Student: How does a small helical binder hold a surface that mixes greasy and charged chemistry? This site offers prolines and other nonpolar side chains on strands and loops, with lysines and an arginine set among them. A binder has to cover the first and answer the positive charge of the second. The target is a Jacalin-type lectin domain-containing protein from Laurasiatheria.
Target sequence: MLPWLTVALLWSPTCWAQQVYGPGGGTYFSTSRDFQNDITGIRVFIGPLGLIKSIQVRFGSSWSEKYGAPGGTPQEFLLQPGEYITRVDGSYKIFLRHLVIYTSYGHDATFGENGGRSFSAFPDGSEKVLTGVFGQHKPLGISSIGFDWDYPIVDP
Starting binder, 66 residues: QPPPFSAEDQRQQQEQQQEQLQRLRDALQDFFAAVREKAGKAKDGDERNRYIQKAFRDFLALAKEL

Tutor: Keep one caution in mind: every structure here is modelled, and each replacement's effect is read from how a structure prediction model scores the interface, not from an experiment. In the starting model, binder helix 1 runs past target residues P48, L49, K53 and P70. Helix 2 covers K93, I94, F95, P139 and L140. Binder D30 forms a salt bridge with target K53, and binder R23 forms one with target E113.

Student: Take A34I with Y51L. A34, on helix 1, only grazes target P70, P139 and L140, while Y51, on helix 2, packs against P139. What happens?

Tutor: The predicted effect is strongly negative, so the template stays as it is. The model settles on no reliable placement, so there are no new contacts to read. Y51L removes an aromatic ring from a proline, which may hurt, but the pair can't be separated.

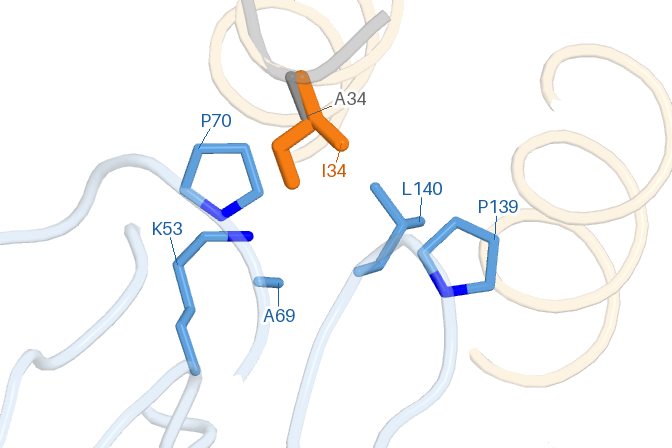
Close-up of A34I, laid onto the earlier design's pose, with the old side chain gray, the new one orange and target residues K53, A69, P70, P139 and L140 blue. In every panel, a dashed line is a polar contact in that particular model; some don't hold up in repeat predictions, and the text doesn't count them.

Student: Next, F31V and E65R. F31 lightly touches target L140. E65, near the end of helix 2, packs on K93 and I94, and its side chain hydrogen-bonds to the backbone of I94.

Tutor: Predicted affinity decreases sharply, and the template is kept. No dependable pose emerges. A likely contributor is charge: E65R puts a positive side chain beside target K93. F31V changes at the same time, so its share is unknown.

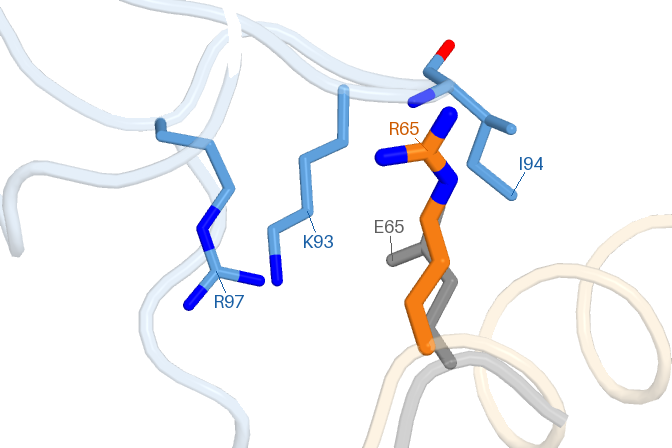
Close-up of E65R, laid onto the earlier design's pose, with target residues K93, I94 and R97.

Student: What about A61H plus L66M? A61 has slight contact with target I94, and L66, at the binder's C-terminal end, packs on L49.

Tutor: The predicted effect is neutral, and the template doesn't change. H61 now packs on I94, and M66 keeps the contact with L49. Perhaps the extra contact from histidine simply adds little, since both nonpolar neighbours were already covered.

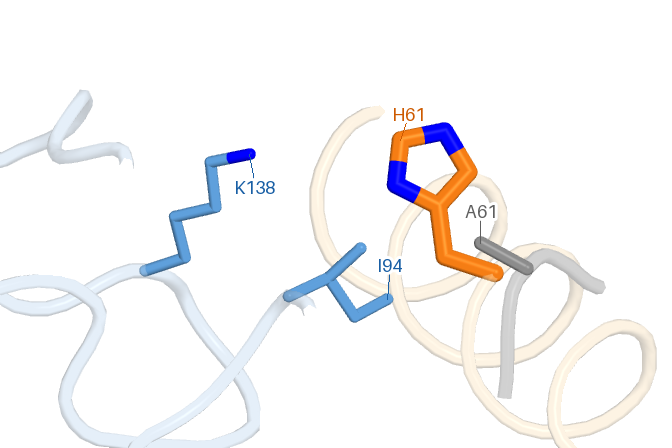
Close-up of A61H with target residues I94 and K138.

Student: Now a single replacement, E65Q. The old glutamate has the contacts with K93 and I94 described above.

Tutor: Predicted affinity decreases, though not drastically, and the template stands. The model gives no trustworthy position for Q65. Glutamine is close to glutamate in size but has no charge, so the loss suggests that the negative charge matters near K93.

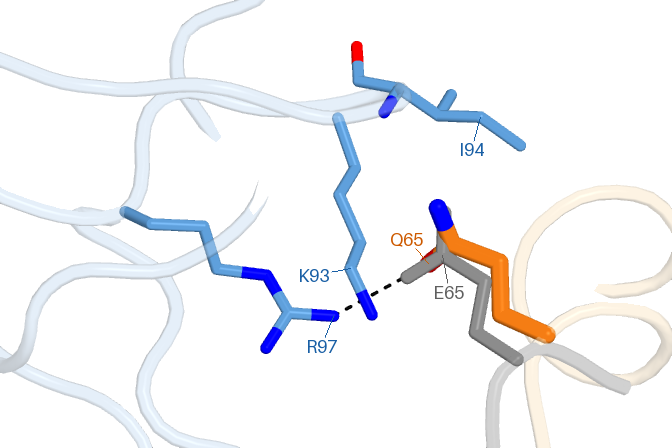
Close-up of E65Q with target residues K93, I94 and R97.

Student: And F59V with E65L? F59 brushes target L140, and E65 is still the glutamate beside K93 and I94.

Tutor: Strongly negative, by prediction, so neither replacement is carried forward. Again the binder can't be placed with confidence. Leucine can't offer K93 a charge, which may explain part of the drop; the smaller side chain at 59 may explain some too.

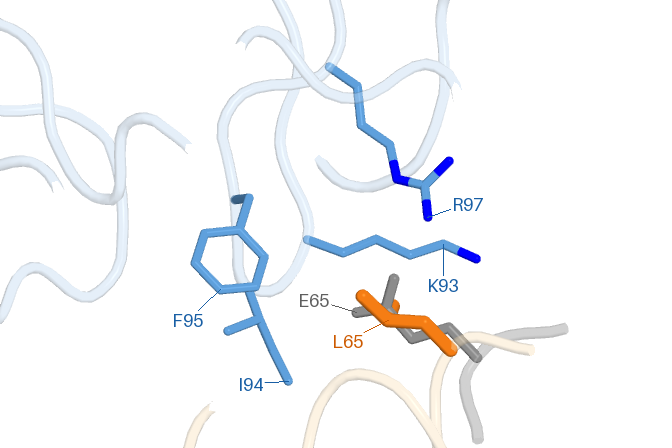
Close-up of E65L with target residues K93, I94, F95 and R97.

Student: Consider D58Y and L66I. D58, on helix 2, packs on target F95, K138 and L140, and L66 packs on L49.

Tutor: The pair brings a large predicted loss of affinity, and the template remains. Its contacts can't be read, because the modelled pose is unreliable. D58Y swaps a small acid for a bulky ring near a lysine, a plausible source of trouble, but L66I could also contribute.

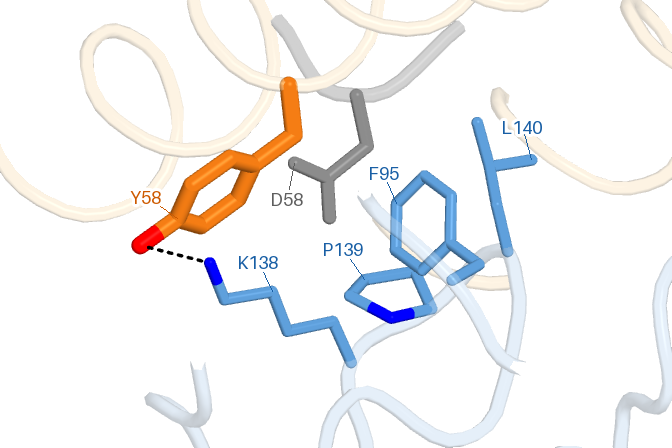
Close-up of D58Y with target residues F95, K138, P139 and L140.

Student: E37D alone, then. E37 sits on helix 1 and packs on target P70.

Tutor: Predicted affinity hardly moves, and the template is unchanged. The shorter D37 only just reaches P70. Elsewhere, D58 gains a salt bridge with K138 but loses its packing there and on L140, and K54 lets go of P139. These gains and losses may roughly cancel.

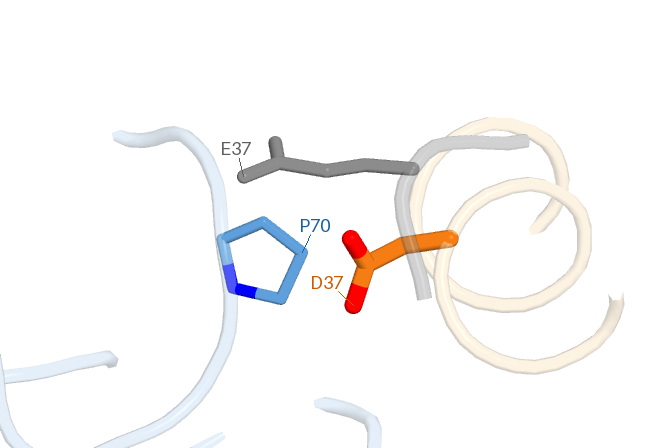
Close-up of E37D with target residue P70.

Student: Now A33R and K54Q. A33, on helix 1, has no steady target contact, while K54, on helix 2, packs on P139.

Tutor: The predicted effect is positive, and both replacements enter the template. R33 lightly touches target G71. Q54 packs on K138 as well as P139, while D58 gives up its contacts with K138 and L140. One possible reason is that an uncharged glutamine sits more easily beside K138 than a lysine does, though A33R may share the credit.

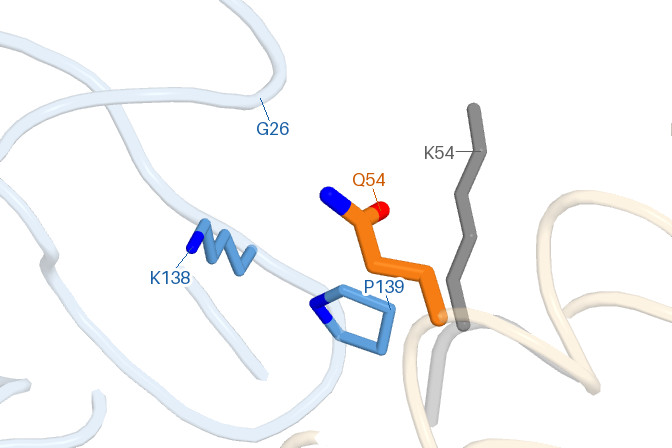
Close-up of K54Q with target residues G26, K138 and P139.

Student: From that template, D30G and E65D. D30 packs on P48 and K53 and pairs with K53 in a salt bridge; E65 now packs on K93.

Tutor: Predicted affinity falls steeply, and the template holds. No firm pose is available. Glycine has no side chain to answer K53's charge, a probable cost. Aspartate keeps the charge at 65 but is shorter, and its part in the loss can't be isolated.

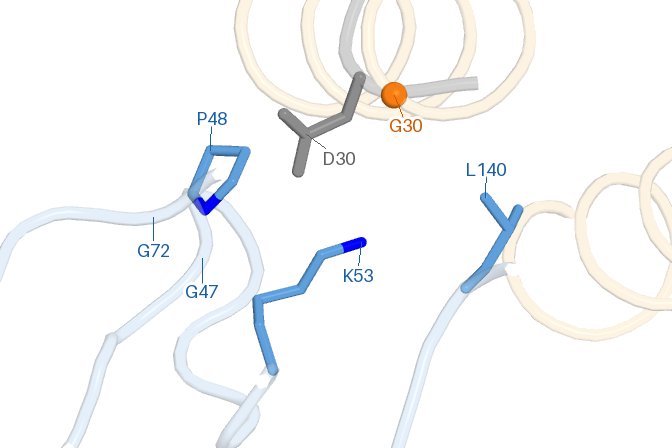
Close-up of D30G with target residues G47, P48, K53, G72 and L140.

Student: A27L with N49A? A27 packs on target L49 from helix 1, and N49 has no steady contact.

Tutor: Predicted affinity increases, and both become part of the template. L27 packs on P48 as well as L49, and A49 still touches nothing steadily. The gain comes even though R23 loses its hydrogen bonds to the backbone of P48 and L49, and E65 its packing on K93. The larger nonpolar side chain at 27 probably helps, but N49A isn't ruled out.

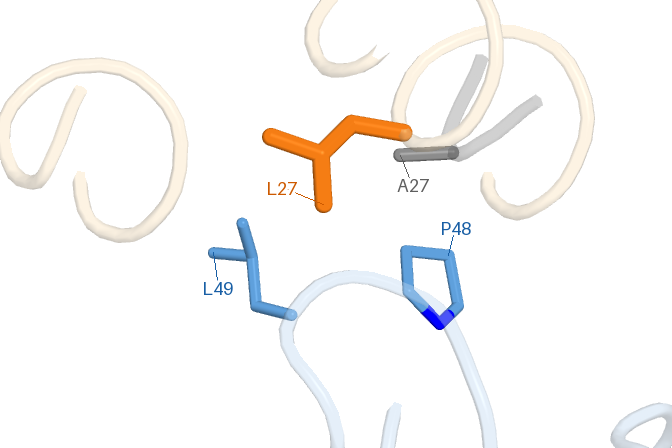
Close-up of A27L with target residues P48 and L49.

Student: Then L27V and L62V, two leucines made smaller. L27 packs on P48 and L49; L62, on helix 2, packs on L49, L51, I94 and F95.

Tutor: Negative, according to the prediction, and the template keeps both leucines. V27 holds the same two neighbours, but V62 retains only L51 and F95. E65 regains contacts with K93 and I94, without making up the difference. The smaller side chain at 62 may leave nonpolar surface uncovered.

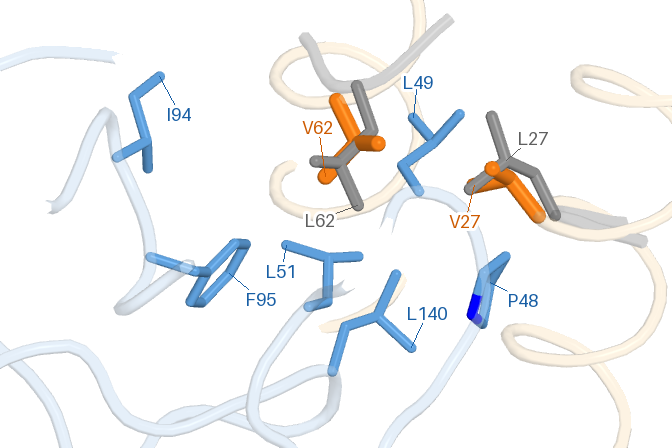
Close-up of L62V and L27V with target residues P48, L49, L51, I94, F95 and L140.

Student: What if the side chains grow instead, with A34L and L62F? A34 grazes P70, P139 and L140, and L62 has the four contacts just listed.

Tutor: The predicted effect is strongly negative, leaving the template alone. The model finds no convincing arrangement. Both side chains are larger than those they replace, so crowding is a reasonable guess, but nothing shows which one is responsible.

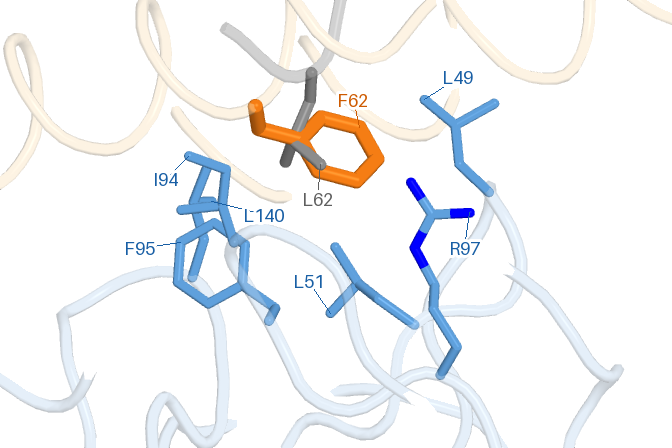
Close-up of L62F with target residues L49, L51, I94, F95, R97 and L140.

Student: E65L on its own? In the current template, E65 forms a salt bridge with target R97.

Tutor: Predicted affinity drops a great deal, and E65 stays in the template. L65 has no confidently modelled contacts. With no second replacement to share the blame, the loss points to position 65 itself: leucine can't pair with R97's positive charge.

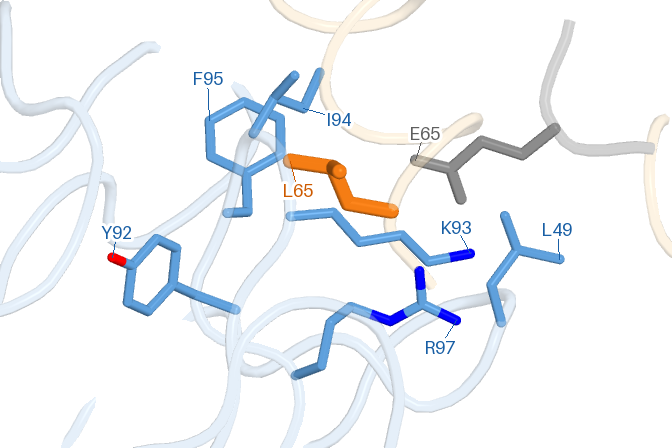
Close-up of E65L, laid onto the earlier design's pose, with target residues L49, Y92, K93, I94, F95 and R97.

Student: And D26M, where D26 packs on target P48 from helix 1?

Tutor: There is next to no predicted change, so the template keeps D26. M26 packs on P48 too. The shared contact may be why a charged and a nonpolar side chain fare alike here.

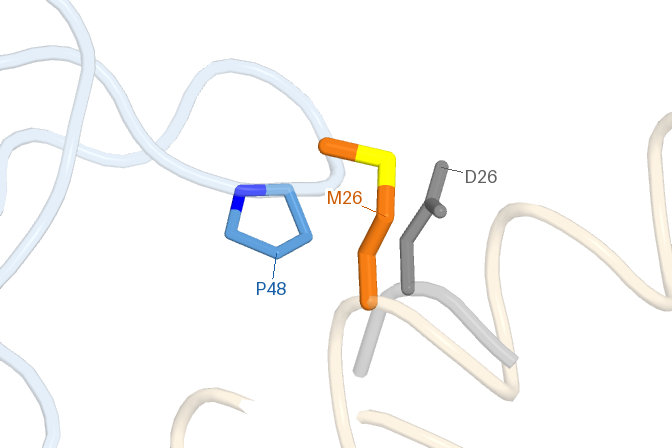
Close-up of D26M with target residue P48.

Student: Back at helix 1's P70 contact, how does E37Y do? E37 packs on that proline.

Tutor: The predicted effect is positive, and Y37 joins the template. It packs on the same residue, P70, so the contact list alone doesn't explain the gain. An aromatic ring generally suits a proline surface better than a charged carboxylate does, which is the likeliest reason.

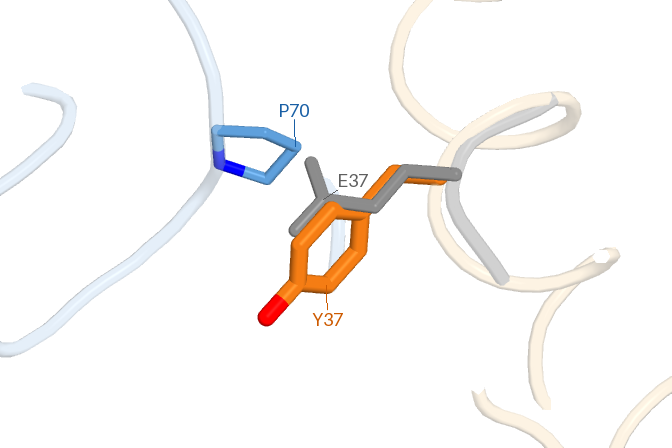
Close-up of E37Y with target residue P70.

Student: Now F31L and Y51Q. F31 barely meets L140, and Y51 packs on P139.

Tutor: Predicted affinity decreases, so the template is retained. L31 touches L140 as lightly as before, but Q51 has only a slight hold on P139. R33 gains packing on P70 and G71, and K38 on P139, yet the balance is still negative. Losing the ring against P139 may be the cause, though F31L came along with it.

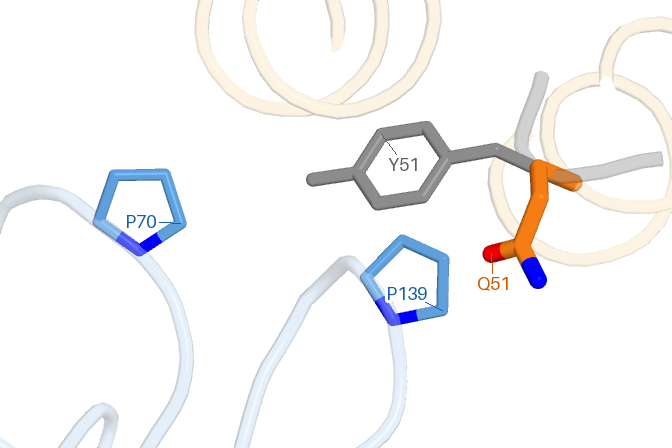
Close-up of Y51Q with target residues P70 and P139.

Student: Q16R with R23Q? Q16 has no steady target contact, and R23 now only skims L49.

Tutor: A large negative effect is predicted, and the template survives intact. The binder takes a different pose, in which neither new side chain has a steady contact. The contacts don't explain why such lightly engaged positions matter so much.

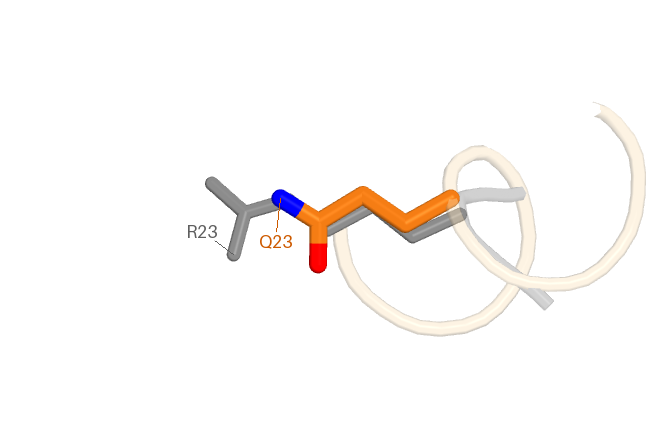
Close-up of R23Q, with the old binder laid onto the new pose and no target residue near enough to be drawn.

Student: Last pair: R33Q and Y51Q. R33 slightly touches P70 and G71, and Y51 packs on P139.

Tutor: The prediction is negative, and neither is adopted. Q33 packs on P70 and K38 picks up P139, but Q51 makes only weak contact with P139. As before, the missing aromatic ring is a plausible reason, with R33Q as a possible partner in the loss.

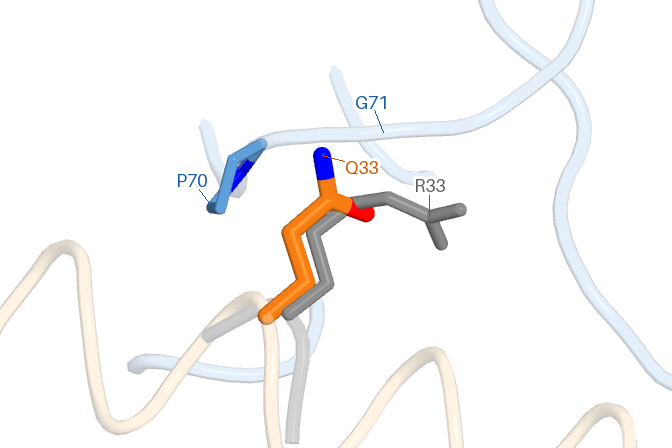
Close-up of R33Q with target residues P70 and G71.

Student: So which design stands at the end?

Tutor: The template carrying A33R, K54Q, A27L, N49A and E37Y. Its predicted affinity is far higher than the starting design's, and its modelled interface is confident, though whether it binds in reality is unknown.
Final binder sequence: QPPPFSAEDQRQQQEQQQEQLQRLRDLLQDFFRAVRYKAGKAKDGDERARYIQQAFRDFLALAKEL

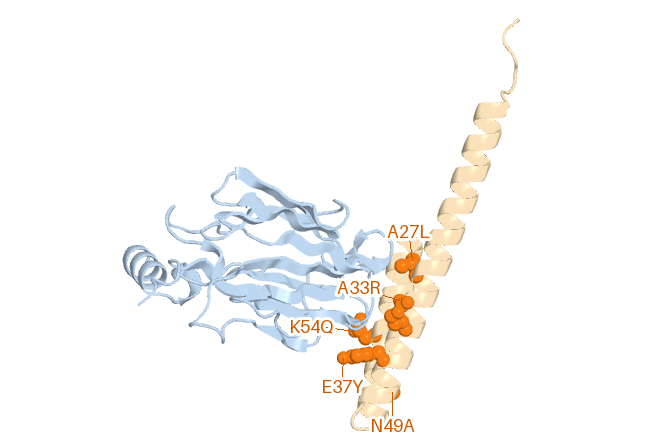
The whole final complex, with the target pale blue, the binder pale orange and the side chains that differ from the start shown as orange spheres.

Student: What does this target want from a binder, then?

Tutor: The predictions favor a negative charge facing the target's basic residues. Position 65 is the clearest case: glutamate pairs with K93 and R97 in the final model, and neutral Q or L is worse even alone. R and D also lose, but in pairs. D30 probably does a similar job at K53, though its only test came alongside E65D.

Against the prolines, they favor aromatic rings: Y37 on P70, supported by a single replacement, and Y51 on P139, where L or Q loses each time, always with a partner change. For the nonpolar patch, leucine looks best at 27 and 62. Valine at both is worse, and phenylalanine at 62 fails alongside A34L. Near K138, neutral Q54 appears to suit better than lysine, with A33R sharing the credit.

Avoid positive or nonpolar side chains at 65, and be wary of bulk at 34 and 58, where every larger side chain tried came in a losing pair. Position 26 is tolerant, accepting D or M about equally.